Nanobody substitutions against a bacterial cupin domain-containing protein

Target, a cupin domain-containing protein: MEDIIHASTIRIERIISKGHSSPDIGWYDQDENEWVMIVDGKATLEFEDGSKRELSTGDYINIPAHLKHKVLWTDPNQITIWLAIFYRY

Starting binder, a nanobody (VHH): EVQLVESGGGVVQPGGSLRLSCAASGSTFITIFMAWYRQAPGKQRELVALIYSDGVTYSADSVKGRFTISRVNAKDTVYLQMNSLRPEDTALYYCYMLALVDDDFLRYWGQGTLVTVSS

Computed backbone of the complex, before any changes:
């Protein structure tokens, strides 16, 4: 992961994955809102309530602070490029 | 309001070259990245190349060494130099921009410019 722009209210990360998924135990739970886009590739997010969101090239989702989520799956047959923006209102 | 205008598409023979351009016009904003995507009939849209606001670039493996993304004049205009074109490069090419405007993340797509590579 690599920060692109860092400011007091906004932090941007470039993320590259291939077949990566979150650990079986634990959830991401952060103080910042997270706007995340699939720049290229495919992935599935899972939320604490069991719901899932499938994302492909160009898709995005805004994840409010403290909404527990994980990366359930990323496509093992291609590199998935993410852009994540962490921000506070 | 911001608009993206692509140009430079056309019909070329295999081995030929084209240069696509995409100009952003309108309100002042902070560009996060600009990119070219393409979509051939019956296929999923795919990333071709991108350039971040800090100048870092990425090109898809399928075009690496043949296509180069660049930005000049720091005026939110990007180019895609396409060399050694192949029939499989035939697609509608879309310019994309992610920008920050008044604490909102705004996504802009161009209308697309057609590139046809045929013998």
């Amino acid at each position: 992961m690599e920060d692109i722009i860092h400011a007091s209210t906004i932090r941007i990360e470039r993320i590259i994955s291939k077949g990566h998924s979150s650990p079986d135990i634990g959830w991401y739970d952060q103080d910042e809102n997270e706007w995340v886009m699939i720049v290229d590739g495919k992935a599935t997010l899972e939320f604490e309530d069991g719901s899932k969101r499938e994302l492909s090239t160009g898709d995005y989702i805004n994840i409010p602070a403290h909404l527990k989520h994980k990366v359930l799956w990323t496509d093992p047959n291609q590199i998935t490029i993410w852009l994540a923006i962490f921000y506070r209102y | 309001e911001v608009q993206l205008v692509e140009s430079g598409g056309g019909v070329v023979q295999p081995g030929g070259s084209l240069r696509l351009s995409c100009a952003a016009s309108g309100s002042t904003f902070i560009t996060i990245f600009m990119a070219w995507y393409r979509q051939a009939p019956g296929k999923q849209r795919e990333l071709v190349a991108l350039i971040y606001s800090d100048g870092v670039t990425y090109s898809a493996d399928s075009v690496k060494g043949r296509f180069t993304i660049s930005r000049v004049n720091a005026k939110d205009t990007v180019y895609l130099q396409m060399n050694s074109l192949r029939p499989e490069d035939t697609a509608l090419y879309y310019c994309y921009m992610l920008a920050l405007v008044d604490d909102d993340f705004l996504r802009y797509w161009g209308q697309g410019t057609l590139v046809t590579v045929s013998s």

The site is a largely hydrophobic patch of target β-strands, including I10, I12, W35, M37, V39, I81, L83, I85 and Y87, along with the charged R14. The binder covers it with all three CDRs and with framework residues Y37 and L47. Numbering is sequential along each chain and follows no antibody scheme.

Structures and outcomes alike are computed predictions, with nothing measured in a lab. In each round, a script makes one or more substitutions in the incumbent, the best design so far, and the variant is compared with it.

1. D104E, in CDR3, comes out about level in the prediction. Neither the aspartate nor the glutamate keeps a lasting contact with the target, so the extra methylene appears to have nothing to reach here. The starting design remains the incumbent.

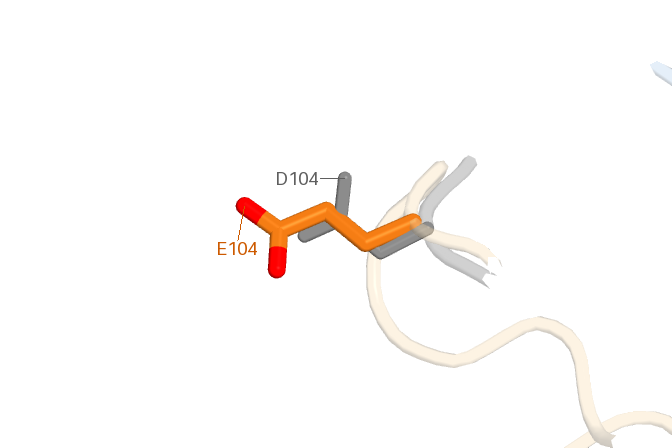
D104E, with no target residue near enough to draw; close-ups show the old side chain in gray, the new one in orange and target residues in blue. Here and below, any dashes link polar atoms that lie close in one sampled model; the text goes by what most predictions agree on, which may be fewer bonds.

2. L106H, also in CDR3, makes no clear difference to the calculation. The leucine has no regular partner on the target, and the more polar histidine finds none either. The substitution is not kept.

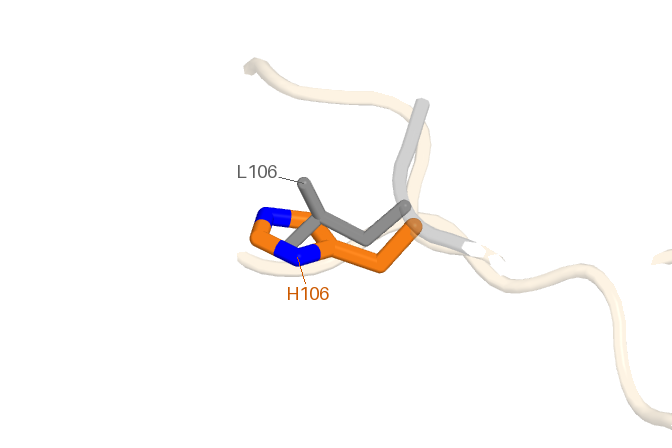
L106H, with no target residue close enough to appear.

3. R107Q, in CDR3, is a predicted gain. Arginine and glutamine both lie against target W35 and Y60, so the contacts do not explain the difference. A shorter, neutral amide may simply sit more easily beside these aromatic rings. Q107 is carried forward.

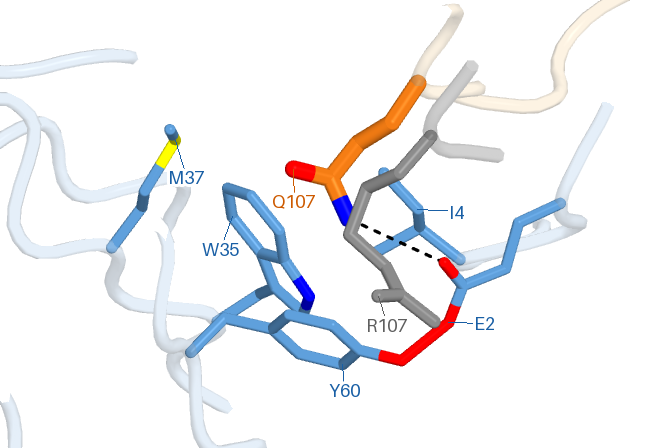
R107Q beside target E2, I4, W35, M37 and Y60.

4. L98Y, in CDR3, falls far behind in the prediction. The binder's leucine rests against target W35, whereas the tyrosine variant cannot be placed reliably on the target. A larger, rigid ring with a polar tip probably fits poorly in this greasy spot. L98 stays.

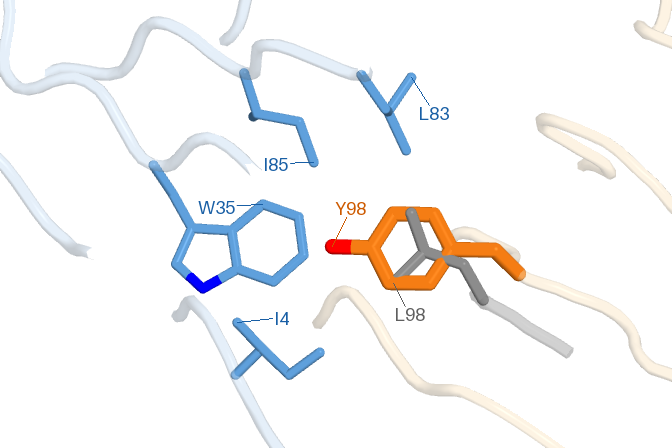
L98Y with target I4, W35, L83 and I85.

5. I30S/D104E/L106H, spanning CDR1 and CDR3, comes out ahead in the prediction. Binder position 30 stays clear of the target, but CDR3 now engages the target's N-terminal stretch. E104 meets target I4, I5 and H6, and H106 meets target I4. Binder D103 also gains a backbone-to-backbone hydrogen bond with target A7, the kind that pairs β-strands. D104E and L106H each changed little alone, though that was before R107Q, so the gain cannot be assigned to any one substitution. All three enter the incumbent.

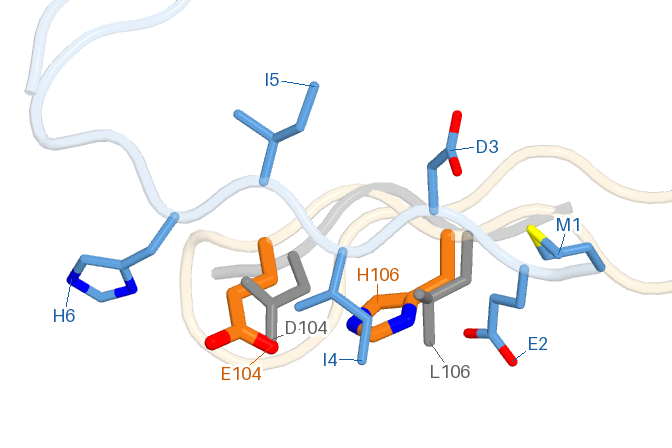
D104E and L106H alongside target M1, E2, D3, I4, I5 and H6.

6. F33Y, in CDR1, is strongly disfavored by the calculation. The phenylalanine sits among target M37, V39 and L83, and with tyrosine the model no longer settles on a binding arrangement. The only addition is a hydroxyl, which likely lacks both room and a hydrogen-bond partner among these nonpolar side chains. F33 is retained.

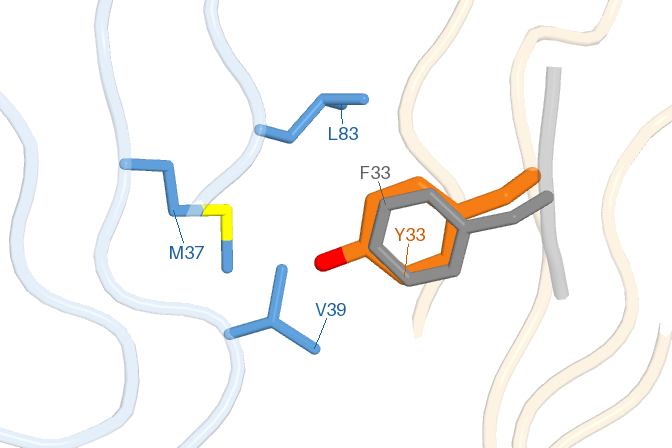
F33Y among target M37, V39 and L83.

7. D54M, in CDR2, brings a large predicted loss. The binder's aspartate forms a salt bridge with target R14, which an uncharged methionine cannot do, and the variant's placement becomes uncertain. This suggests that the charge pair helps anchor CDR2. The incumbent keeps D54.

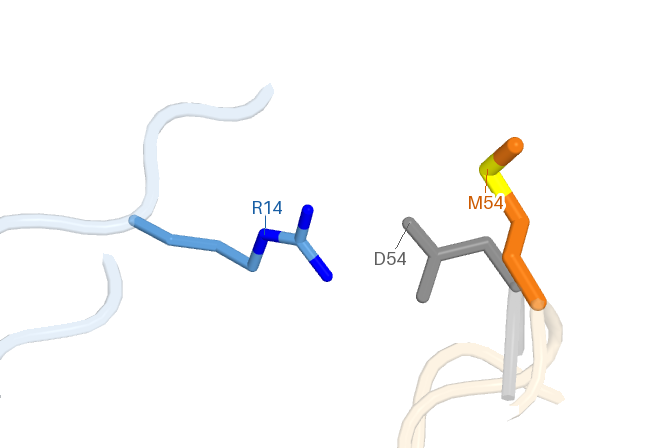
D54M near target R14, with the variant superimposed on the incumbent's pose.

8. D54Y/F105I/H106Y, in CDR2 and CDR3, ends up far behind in the prediction. In the incumbent, D54 pairs with target R14 and H106 touches target I4. F105 nestles against target I5, W35, I85 and Y87 while its backbone hydrogen-bonds to that of I5. The variant yields no dependable complex. Losing the salt bridge could be enough, judging by round 7, so the smaller side chain at 105 and the larger ring at 106 cannot be judged separately. None is kept.

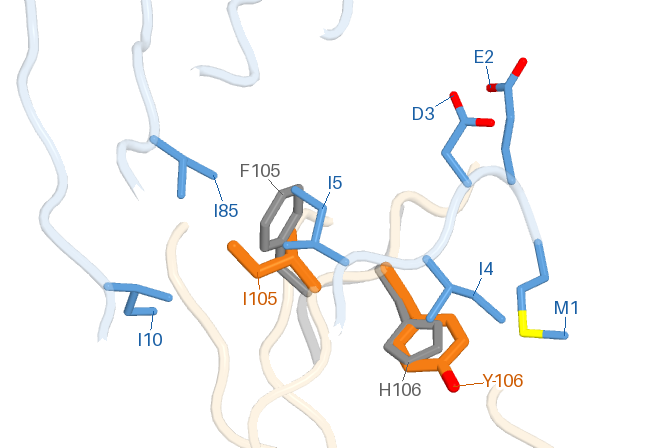
F105I and H106Y with target M1, E2, D3, I4, I5, I10 and I85.

9. Q107K, in CDR3, is heavily disfavored by the calculation. Glutamine lies against target W35 and Y60, while the lysine variant has no well-defined position on the target. Positive charge alone is an incomplete explanation, because the starting design held its place with arginine here. The flat ends of glutamine and arginine may suit the aromatic rings better than lysine's compact ammonium group does. Q107 stays.

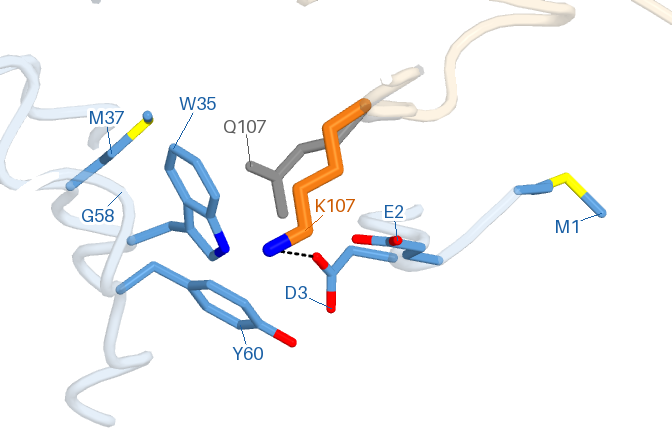
Q107K with target M1, E2, D3, W35, M37, G58 and Y60.

10. Y52K/L100F/D102G, in CDR2 and CDR3, produces a large predicted loss. Beforehand, Y52 leans on target R14, L100 meets target I10, and D102 only grazes target H6. Afterward, the model cannot position the binder with confidence. Lysine could be repelled by R14, phenylalanine could crowd I10, and glycine could loosen the loop, but the round does not separate these possibilities. The incumbent stands.

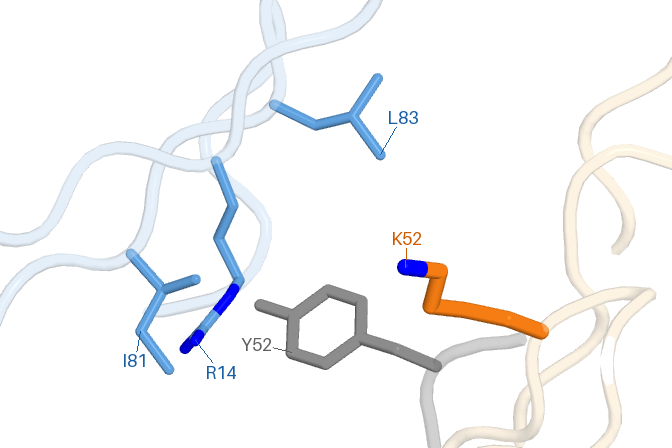
Y52K next to target R14, I81 and L83.

11. A99P, in CDR3, comes out far ahead in the prediction. Neither alanine nor proline makes a sustained contact with the target, and the changes appear elsewhere. Binder I32 reaches target I85, H106 hydrogen-bonds to the backbone of target D3, and framework W109 meets target G58, while E104 loses touch with target I5. Proline restricts the backbone, so it plausibly holds CDR3 in a shape that seats the surrounding residues better. P99 joins the incumbent.

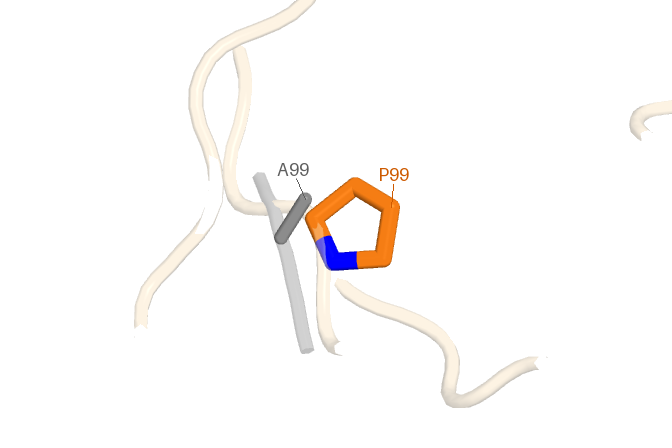
A99P, with no target residue within drawing range.

12. F105R, in CDR3, is a large predicted loss. The binder's phenylalanine now contacts target I5, I10, W35, I85 and Y87 and retains its backbone bond to I5. With arginine, no convincing complex emerges. The likely cost is putting a charged group into a hydrophobic cluster while giving up the ring that filled it. F105 remains.

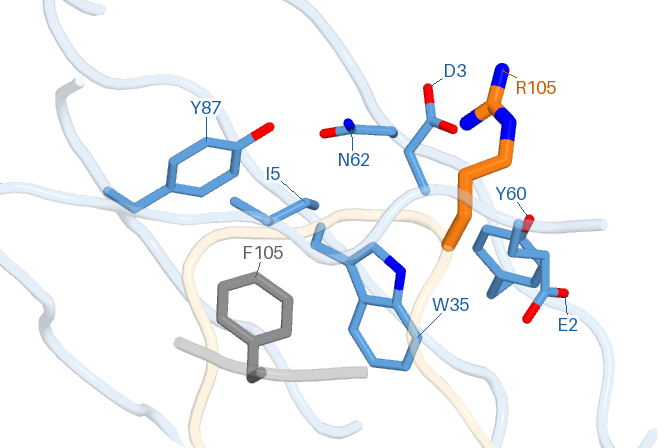
F105R with target E2, D3, I5, W35, Y60, N62 and Y87, the variant overlaid on the incumbent's pose.

13. Y52I/Y58L/L98F, in CDR2 and CDR3, is strongly disfavored by the calculation. It removes the binder's rings from beside target R14 and I81 and adds one where L98 meets target W35. The resulting placement is unreliable. The result echoes L98Y and is consistent with limited room at 98, though either lost tyrosine could also be responsible. All three are dropped.

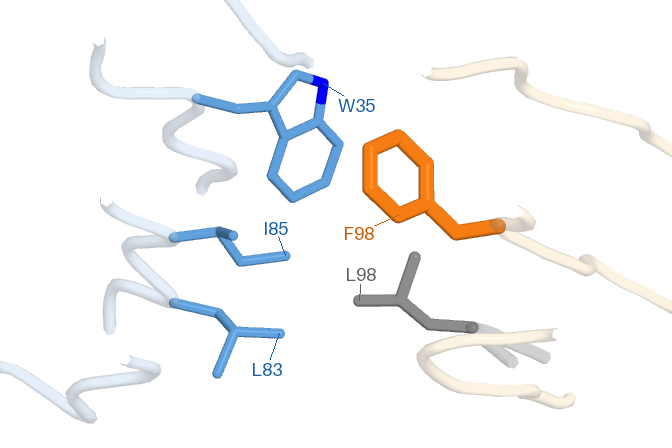
L98F facing target W35, L83 and I85.

14. V56L/L98E/L100S, in CDR2 and CDR3, lands far behind in the prediction. The incumbent's V56 only brushes target R14, whereas L98 and L100 cover target W35 and I10. The variant finds no clear seat on the target. Trading two leucines for a carboxylate and a small hydroxyl side chain probably leaves the hydrophobic surface poorly covered, but no substitution is isolated. The incumbent is unchanged.

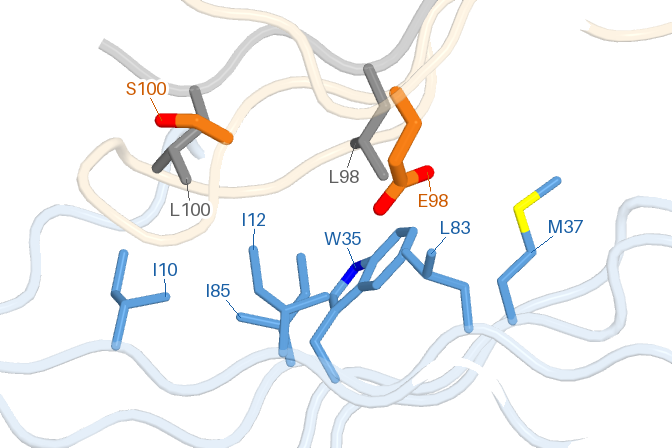
L98E and L100S with target I10, I12, W35, M37, L83 and I85, the variant placed on the incumbent's pose.

15. Q107K, this time with P99 present, is again a large predicted loss. Here the glutamine hydrogen-bonds to target E2 as well as touching target W35 and Y60. Lysine might be expected to pair with that glutamate, yet the modelled complex is once more uncertain. A nearby opposite charge is evidently not enough to make it fit. Q107 is kept.

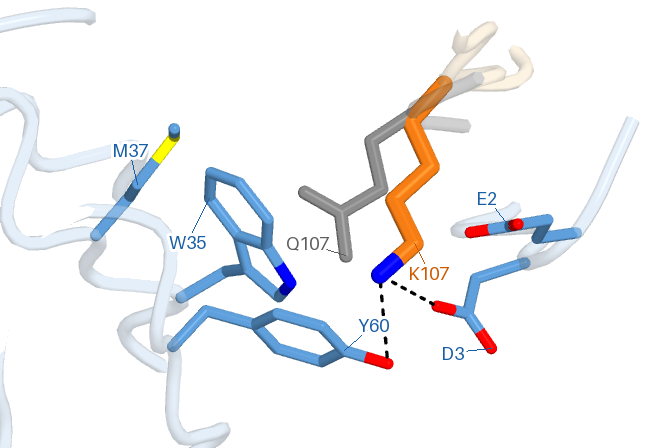
Q107K near target E2, D3, W35, M37 and Y60.

16. T31V, in CDR1, leaves the prediction essentially unchanged. Valine has much the same shape as threonine, with a methyl in place of the hydroxyl, and neither engages the target consistently. The incumbent keeps T31.

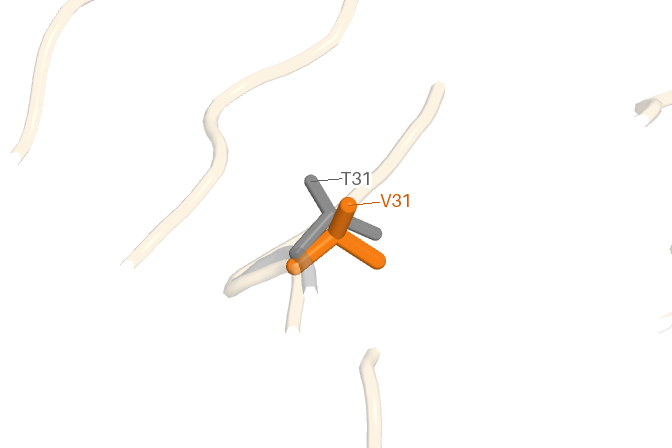
T31V, with no target residue near enough to show.

17. S53G, in CDR2, is roughly neutral in the calculation. The serine has no persistent target contact to lose, and glycine adds none, although the binder residues on either side both reach target R14. The substitution is not adopted.

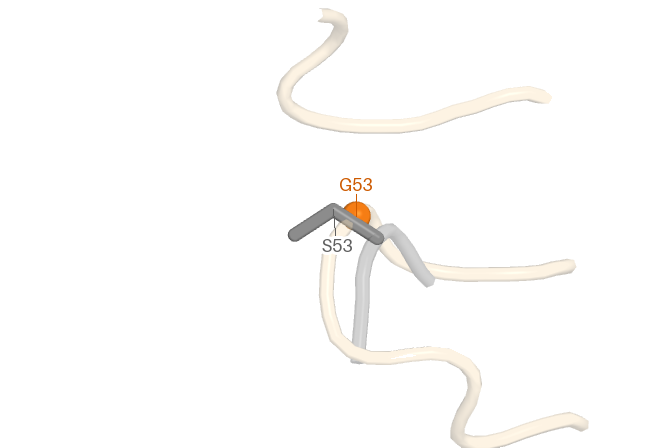
S53G, with no target residue close enough to draw.

18. T31V/Y52W/S53G, in CDR1 and CDR2, is favored by the calculation. Where the binder's tyrosine touched only target R14, tryptophan keeps that contact and extends to target I81 and L83. V31 and G53 remain off the target, and binder E104 loses its contact with target I4. The broad indole is the likeliest source of the gain, since the other two substitutions were each neutral on the same incumbent. It is not tested alone, however, and may depend on them. All three are carried forward.

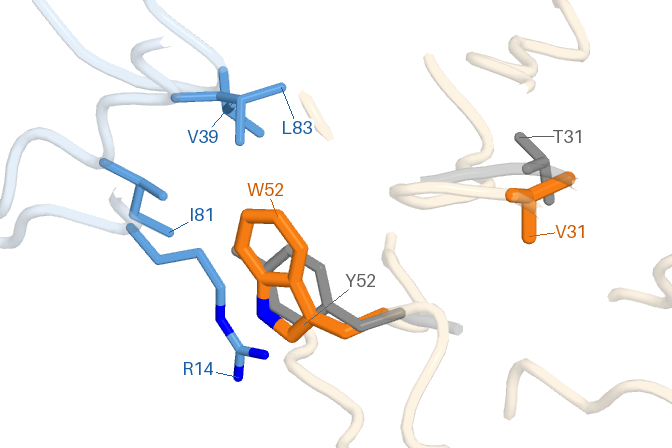
Y52W and T31V with target R14, V39, I81 and L83.

The best design overall is the round 18 variant, which carries I30S/T31V/Y52W/S53G/A99P/D104E/L106H/R107Q. It comes out far ahead of the starting design in the prediction, and its interface is modelled with confidence.

Final binder: EVQLVESGGGVVQPGGSLRLSCAASGSTFSVIFMAWYRQAPGKQRELVALIWGDGVTYSADSVKGRFTISRVNAKDTVYLQMNSLRPEDTALYYCYMLPLVDDEFHQYWGQGTLVTVSS

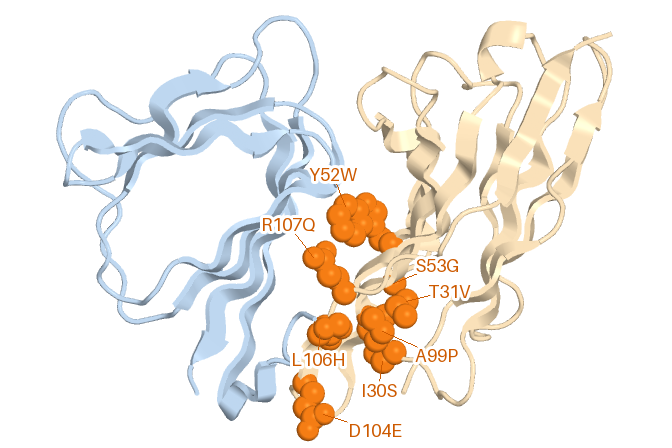
The whole final complex, with the target in pale blue, the binder in pale orange and the side chains that differ from the start as orange spheres.

For this target, the predictions favor a closely fitted hydrophobic center. Binder F33 sits on target M37, V39 and L83, L98 on target W35, and F105 among target I5, I10, W35, I85 and Y87. Single substitutions support phenylalanine at 33 and 105 and leucine at 98. Binder I32, Y58, Y96 and L100 extend this surface, and framework Y37 and R45 hydrogen-bond to the backbone of target V39 and T57, though none of these is tested individually.

Around target R14, the predictions favor an acidic side chain at binder position 54 and, less certainly, a large aromatic at 52 that also reaches target I81 and L83. In CDR3 they favor proline at 99 and neutral glutamine at 107, beside target W35 and Y60. The favored loop runs along the target's N-terminal stretch, with D103 and F105 pairing with the backbone of target A7 and I5, and E104 and H106 hydrogen-bonding to target H6 and the backbone of E2.

The calculations disfavor tyrosine at binder position 33 or 98, arginine at 105, lysine at 107 and loss of the negative charge at 54. In general, they argue against adding bulk or polar groups to the hydrophobic center, while binder positions 31 and 53, which stay off the target, tolerate small changes.